The target is enoyl-CoA hydratase from Chloroflexota.

Target sequence: MTTDFSYRTGDGFSIERHISAEDVKKFAEVVGDLNPIHLDSDFAERSFFKKRLVHGAFLGGLISKVLGMDYPGQGTIYISQNSLFKRPVYVDTTVKVEVKVAEVITAKRRLILDTNILNENNEVCLTGSAVVWIPE

Starting binder sequence: GVDDMTDEELLAAGLKLAIEEADRIESPEAAQAVAASPDEDDPLQQIYAIYANVLQGSAPPDNERMKELAREYLRRQQ

Modelled complex:
Amino acid sequence: MTTDFSYRTGDGFSIERHISAEDVKKFAEVVGDLNPIHLDSDFAERSFFKKRLVHGAFLGGLISKVLGMDYPGQGTIYISQNSLFKRPVYVDTTVKVEVKVAEVITAKRRLILDTNILNENNEVCLTGSAVVWIPE
Amino acid sequence: GVDDMTDEELLAAGLKLAIEEADRIESPEAAQAVAASPDEDDPLQQIYAIYANVLQGSAPPDNERMKELAREYLRRQQ
């Protein structure tokens, strides 16, 4: 009768998520990050990005959602997350959020996961890692 | 030539250079270090820092500086 800690390196999960302009507006209003690069098409068009960007923090929130709701799922305690932003994610696009177990620390019931977000062309936009704790 | 590039062409070049530099960075820690304190003598690190600070919410896009750096870097590549 062991509720064992049976994760293995290479186990993982991925999901696609469309990020609408409405999603970005709600996030911006909730957290107070109203930078026009996310909200104002004319401002964004004048920038080197040319289009409105999704907040980096929004992307971090998608990773948090996957870890807490999908894999490893509910009950998972979020210890830390780091991210490297490689490519912009534009508003009104679909991303793929991927997590994969990179290391299993059985004695502490912890996982280190590789975390990635890819754009519609399967280019990496965000890469990083997360440490989670899975209590009994 | 580089001296004949439009503002739009320079901005596009700057974005491309920033993404290429991001691809060369090996870790999130290294990326954060460059974004916070790019080498004054390294146009690519400075281009990356302008870019990365927008993505992580630390700064607005500095289009004028991006054009200057892209022009400087591309001129050196001739």

Every structure here, and every gain, loss or lack of change in binding, is computed rather than measured.

## Position 66

What happens with histidine in place of Met66, in the binder's fourth helix? Predicted binding is about the same. Either side chain rests against the target's Phe48, so the ring seems to do the job methionine does. The starting design remains the incumbent, the best so far.

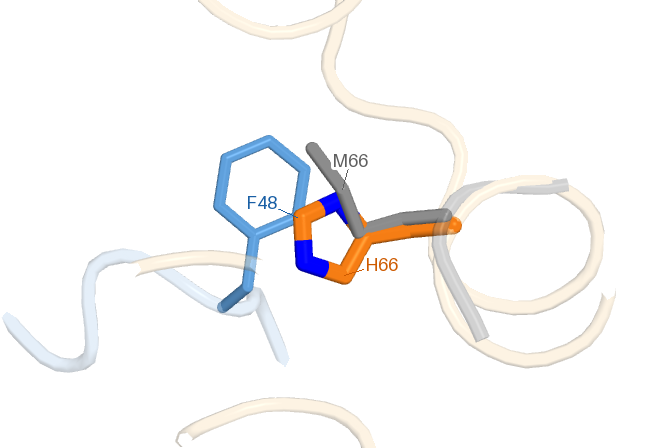
Histidine (orange) in place of Met66 (gray), with the target's Phe48 (blue). In every panel, a dashed line is a polar contact in that particular model; only those that persist from model to model count as bonds in the text.

## Position 54

How does the binder fare with methionine in place of Val54, in its third helix? It is predicted to bind much more weakly. Valine touches the target's Ile37 and Phe49, and methionine reaches Phe48 as well. Extra contact need not help: the longer chain probably crowds a space suited to valine.

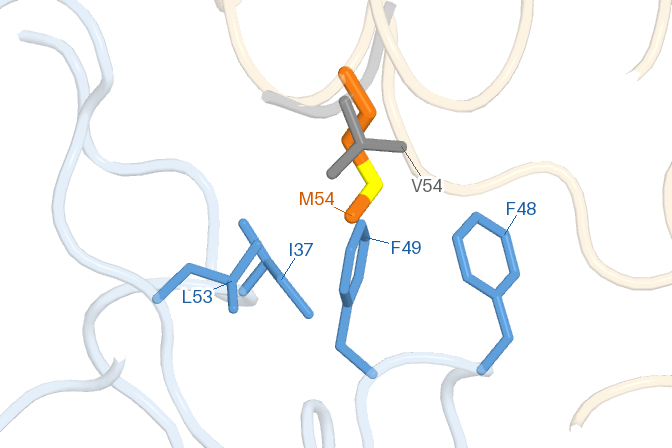
Methionine in place of Val54, with the target's Ile37, Phe48 and Phe49.

## Position 60

What does lysine in place of Pro60 do in the loop after the third helix? It is predicted to boost binding, and this design becomes the incumbent. Proline only grazes the target's Asn35, whereas lysine lies against Pro36 and Phe43, plausibly using the hydrocarbon part of its side chain. Nearby, binder Ala59 gains a backbone hydrogen bond with target Asn35, and binder Pro61 meets target Ile37.

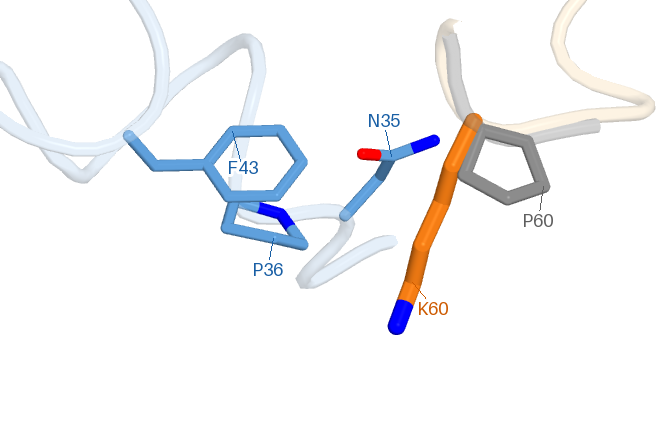
Lysine in place of Pro60, with the target's Asn35, Pro36 and Phe43.

## Position 56

Does alanine in place of Gln56, in the third helix, make a difference? Predicted binding is weaker. Glutamine leans on the target's Phe85, which alanine scarcely reaches, and binder Lys60 loses target Phe43. These losses may outweigh the contacts gained elsewhere with target Leu84.

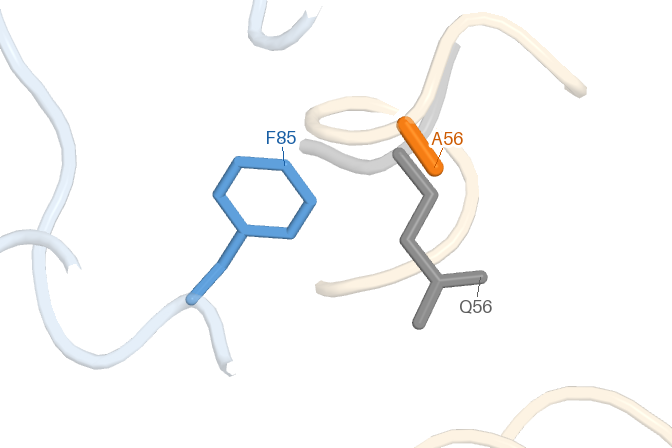
Alanine in place of Gln56, with the target's Phe85.

## Position 8

What comes of aspartate in place of Glu8, in the first helix? Predicted binding hardly changes, so glutamate stays. Aspartate forms a salt bridge with the target's Lys50, which glutamate only brushes here. Such pairs often add little, because water competes for both charges.

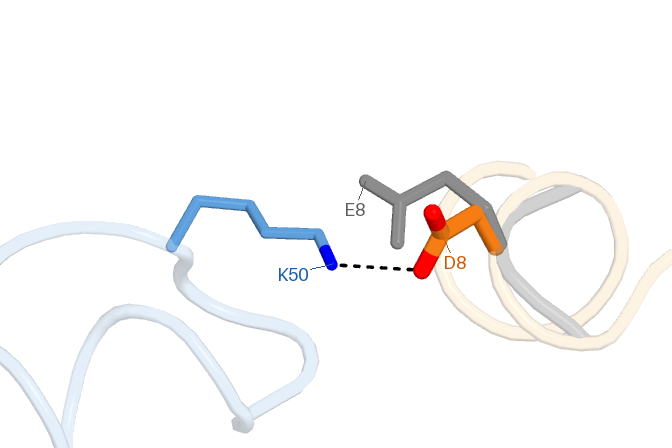
Aspartate in place of Glu8, with the target's Lys50.

## Position 51

How does tryptophan in place of Tyr51, in the third helix, affect the design? Predicted binding is far weaker. Tyrosine sits against the target's Phe49 and Pro88 and hydrogen-bonds to the backbone of Lys86. Tryptophan gives up that bond while spreading onto target Phe85, Lys86 and Arg87. Its double ring may be too bulky to settle comfortably.

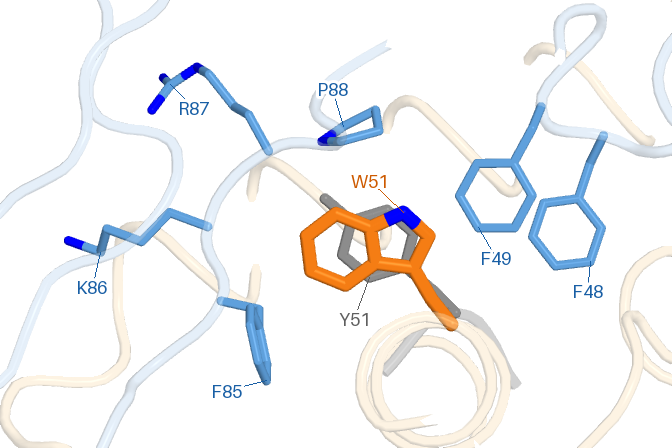
Tryptophan in place of Tyr51, with the target's Phe49 and Phe85 through Pro88.

## Position 54 again

What about phenylalanine in place of Val54? This substitution is predicted to diminish binding sharply. Valine nestles against the target's Ile37 and Phe49, but the new complex cannot be modelled reliably. Crowding is a reasonable guess, though there are no dependable contacts to confirm it.

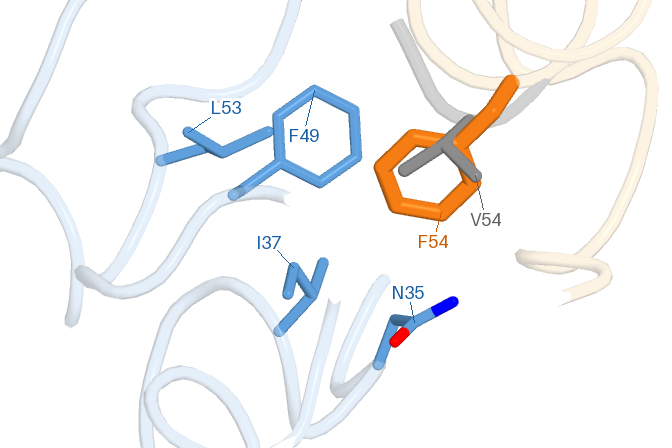
Phenylalanine in place of Val54, with the target's Asn35, Ile37, Phe49 and Leu53.

## Position 50

Does it matter if the third helix carries valine in place of Ile50? The design is predicted to bind more weakly. Both residues touch the target's Phe48, but valine is a carbon smaller and presumably covers the ring less well. Binder Lys60 also slips off target Phe43.

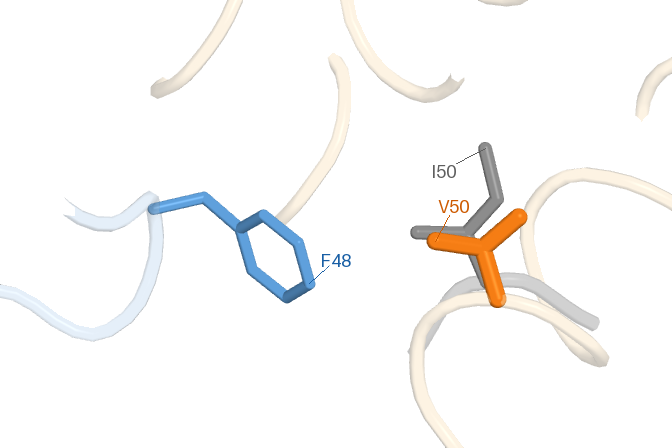
Valine in place of Ile50, with the target's Phe48.

## Position 23

What follows from lysine in place of Asp23, in the first helix? Predicted binding weakens. Aspartate forms a salt bridge with the target's Arg87, while lysine puts a positive charge beside that positive residue, likely turning attraction into repulsion. A backbone hydrogen bond with target Lys86 disappears too.

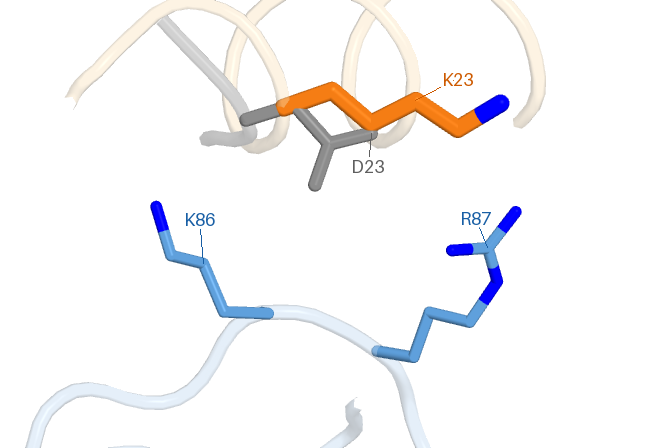
Lysine in place of Asp23, with the target's Lys86 and Arg87.

## Position 54 revisited

How does tryptophan in place of Val54 compare with the incumbent? It is predicted to bind far more weakly, and no trustworthy bound arrangement emerges. Methionine, phenylalanine and tryptophan are all hydrophobic and all larger than valine, which suggests that room is limited beside the target's Ile37 and Phe49.

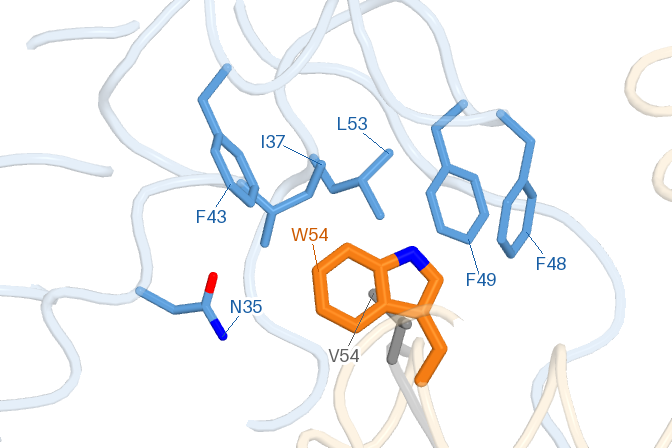
Tryptophan in place of Val54, with target residues including Ile37, Phe43 and Phe49.

## Position 61

What is the effect of leucine in place of Pro61, in the loop after the third helix? Predicted binding is much weaker. Leucine keeps the target's Ile37, Ser47 and Phe48 but trades Phe43 for Phe49. Binder Ala59 loses its hydrogen bond with target Asn35, and binder Lys60 leaves target Pro36. Proline's rigid ring may be what positions these neighbours.

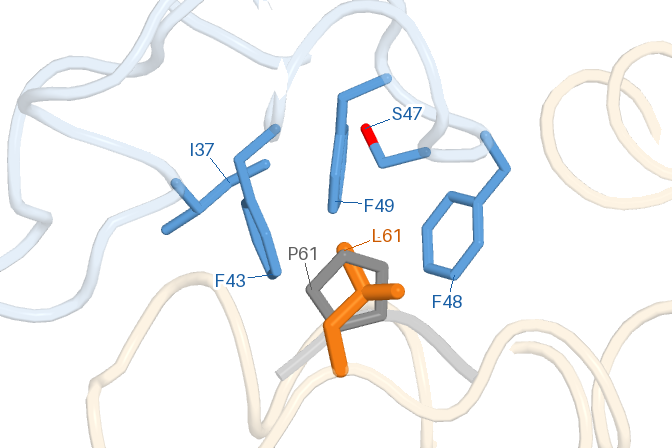
Leucine in place of Pro61, with the target's Ile37, Phe43, Ser47, Phe48 and Phe49.

## Positions 25, 55 and 63

What if a design combines tyrosine in place of Ile25 in a loop, proline in place of Leu55 in the third helix, and leucine in place of Asn63 in the fourth? Together they are predicted to diminish binding greatly, and the binder's placement becomes uncertain.

In the incumbent, Ile25 makes a backbone hydrogen bond with target Lys86, Leu55 touches target Phe49, Phe85 and Pro88, and Asn63 hydrogen-bonds to the backbone of target Arg46 and Phe48. Proline tends to break helices, and leucine's side chain cannot hydrogen-bond, but no single substitution can be blamed.

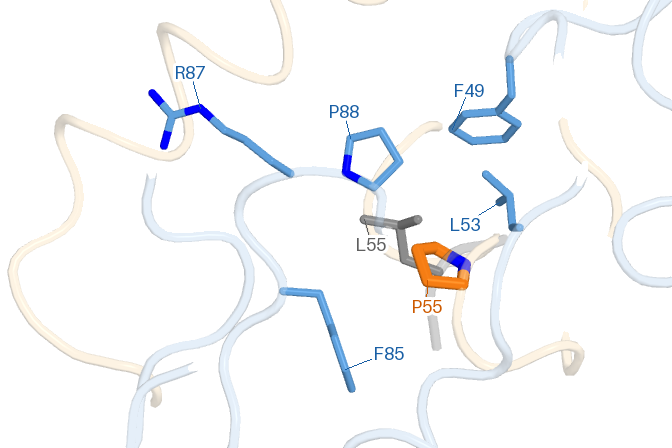
Proline in place of Leu55, with the target's Phe49, Phe85 and Pro88.

## Position 25

And methionine in place of Ile25, on its own? Predicted binding stays level, leaving the incumbent in place. This loop residue exchanges its backbone hydrogen bond with the target's Lys86 for contact with Leu84, perhaps an even trade.

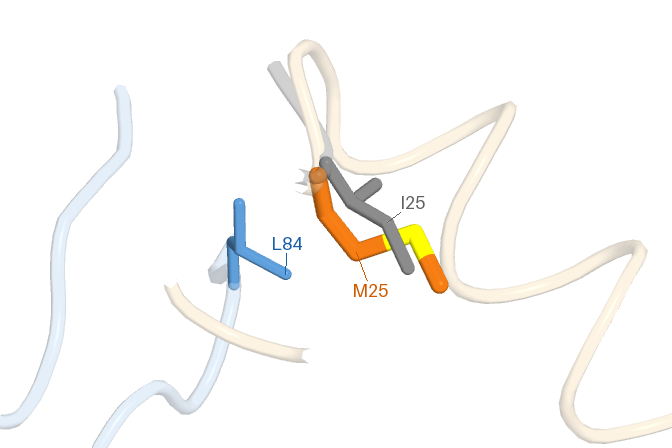
Methionine in place of Ile25, with the target's Leu84.

## Position 78

What does glutamate in place of Gln78 do at the binder's C-terminus? The design is predicted to bind about as tightly as the incumbent and is not kept. Neither residue has a lasting contact with the target, which probably explains why the added charge matters little.

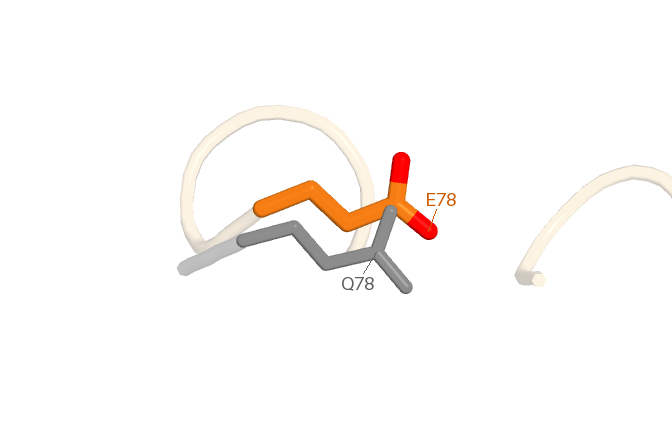
Glutamate in place of Gln78, with no target residue near enough to draw.

## Position 51 again

How does the design fare with phenylalanine in place of Tyr51? It is predicted to bind more tightly and becomes the incumbent. Removing the hydroxyl ends the hydrogen bond to the backbone of target Lys86, yet the ring keeps target Phe49 and Pro88 and now presses against Lys86 and Arg87. Binder Asp23 gains a salt bridge with target Lys86, and binder Ile25 and Pro28 reach target Leu84.

The hydrogen bond thus appears dispensable, making size or shape the likelier problem with tryptophan.

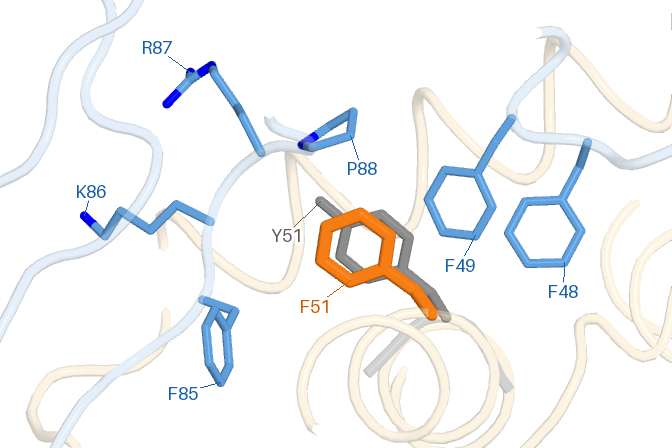
Phenylalanine in place of Tyr51, with the target's Phe49, Lys86, Arg87 and Pro88.

## Position 56 again

With Phe51 in the binder, what does alanine in place of Gln56 do? Predicted binding is essentially unchanged, and the incumbent stands. This time alanine maintains glutamine's contact with the target's Phe85, and binder Leu15 gains target Phe48. That may be why the earlier penalty vanishes: a substitution's effect can depend on its surroundings.

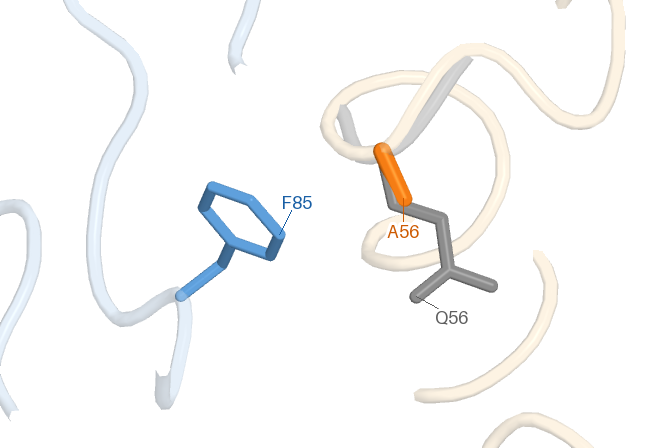
Alanine in place of Gln56, with the target's Phe85.

## Positions 11, 52 and 56

What results from methionine in place of Leu11 in the first helix, with valine in place of Ala52 and alanine in place of Gln56 in the third? Predicted binding is stronger, and all three are carried forward. Methionine retains leucine's contact with target Phe48. Val52 skims target Phe85, where Ala52 has no steady contact, and Ala56 stays against that ring.

Binder Ala22 and Ile25 gain backbone hydrogen bonds with target Lys86, although binder Asp23 loses its salt bridge there. Ala56 alone is neutral, so the gain presumably needs at least one of the other substitutions, but their shares cannot be separated.

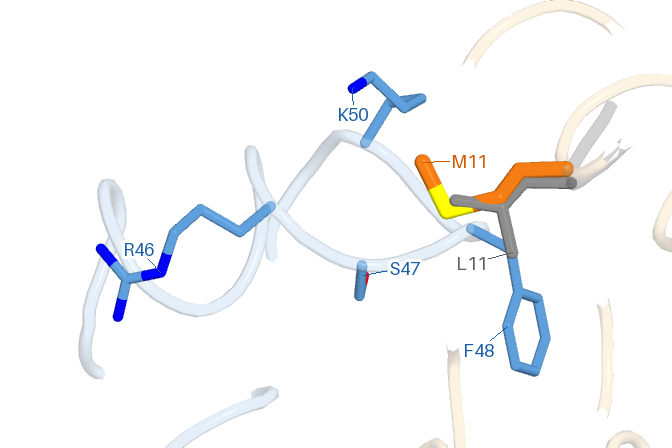
Methionine in place of Leu11, with the target's Arg46, Ser47, Phe48 and Lys50.

## What this target wants

The best design carries Met11, Phe51, Val52, Ala56 and Lys60, and is predicted to bind far more tightly than the starting binder.

Final binder sequence: GVDDMTDEELMAAGLKLAIEEADRIESPEAAQAVAASPDEDDPLQQIYAIFVNVLAGSAKPDNERMKELAREYLRRQQ

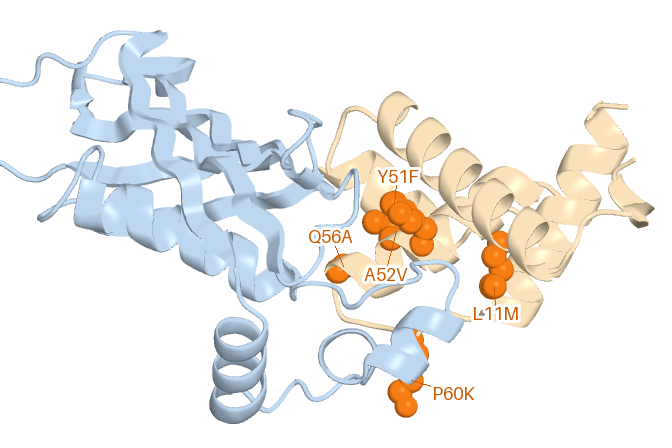
The whole final complex, with the target in pale blue, the binder in pale orange and the substituted side chains as orange spheres.

The predictions favor a closely fitted hydrophobic face. Binder Met11, Ile50 and Met66 cover target Phe48, while binder Leu15, Phe51, Val54 and Leu55 gather around target Phe49. Among the residues tried, isoleucine does best at 50, phenylalanine at 51 and compact valine at 54. Alanine at 56 is tolerated in designs where it still sits against target Phe85.

Around that face, the predictions favor Lys60 along target Pro36 and Phe43, proline at 61, and an acidic residue at 23 opposite target Arg87. Binder Asn63 keeps its hydrogen bonds to the target's backbone, though neither it nor Leu55 is tested alone. The changes to avoid are enlarging residue 51 or 54, shortening residue 50, swapping the proline at 61 for leucine, and putting a positive charge at 23.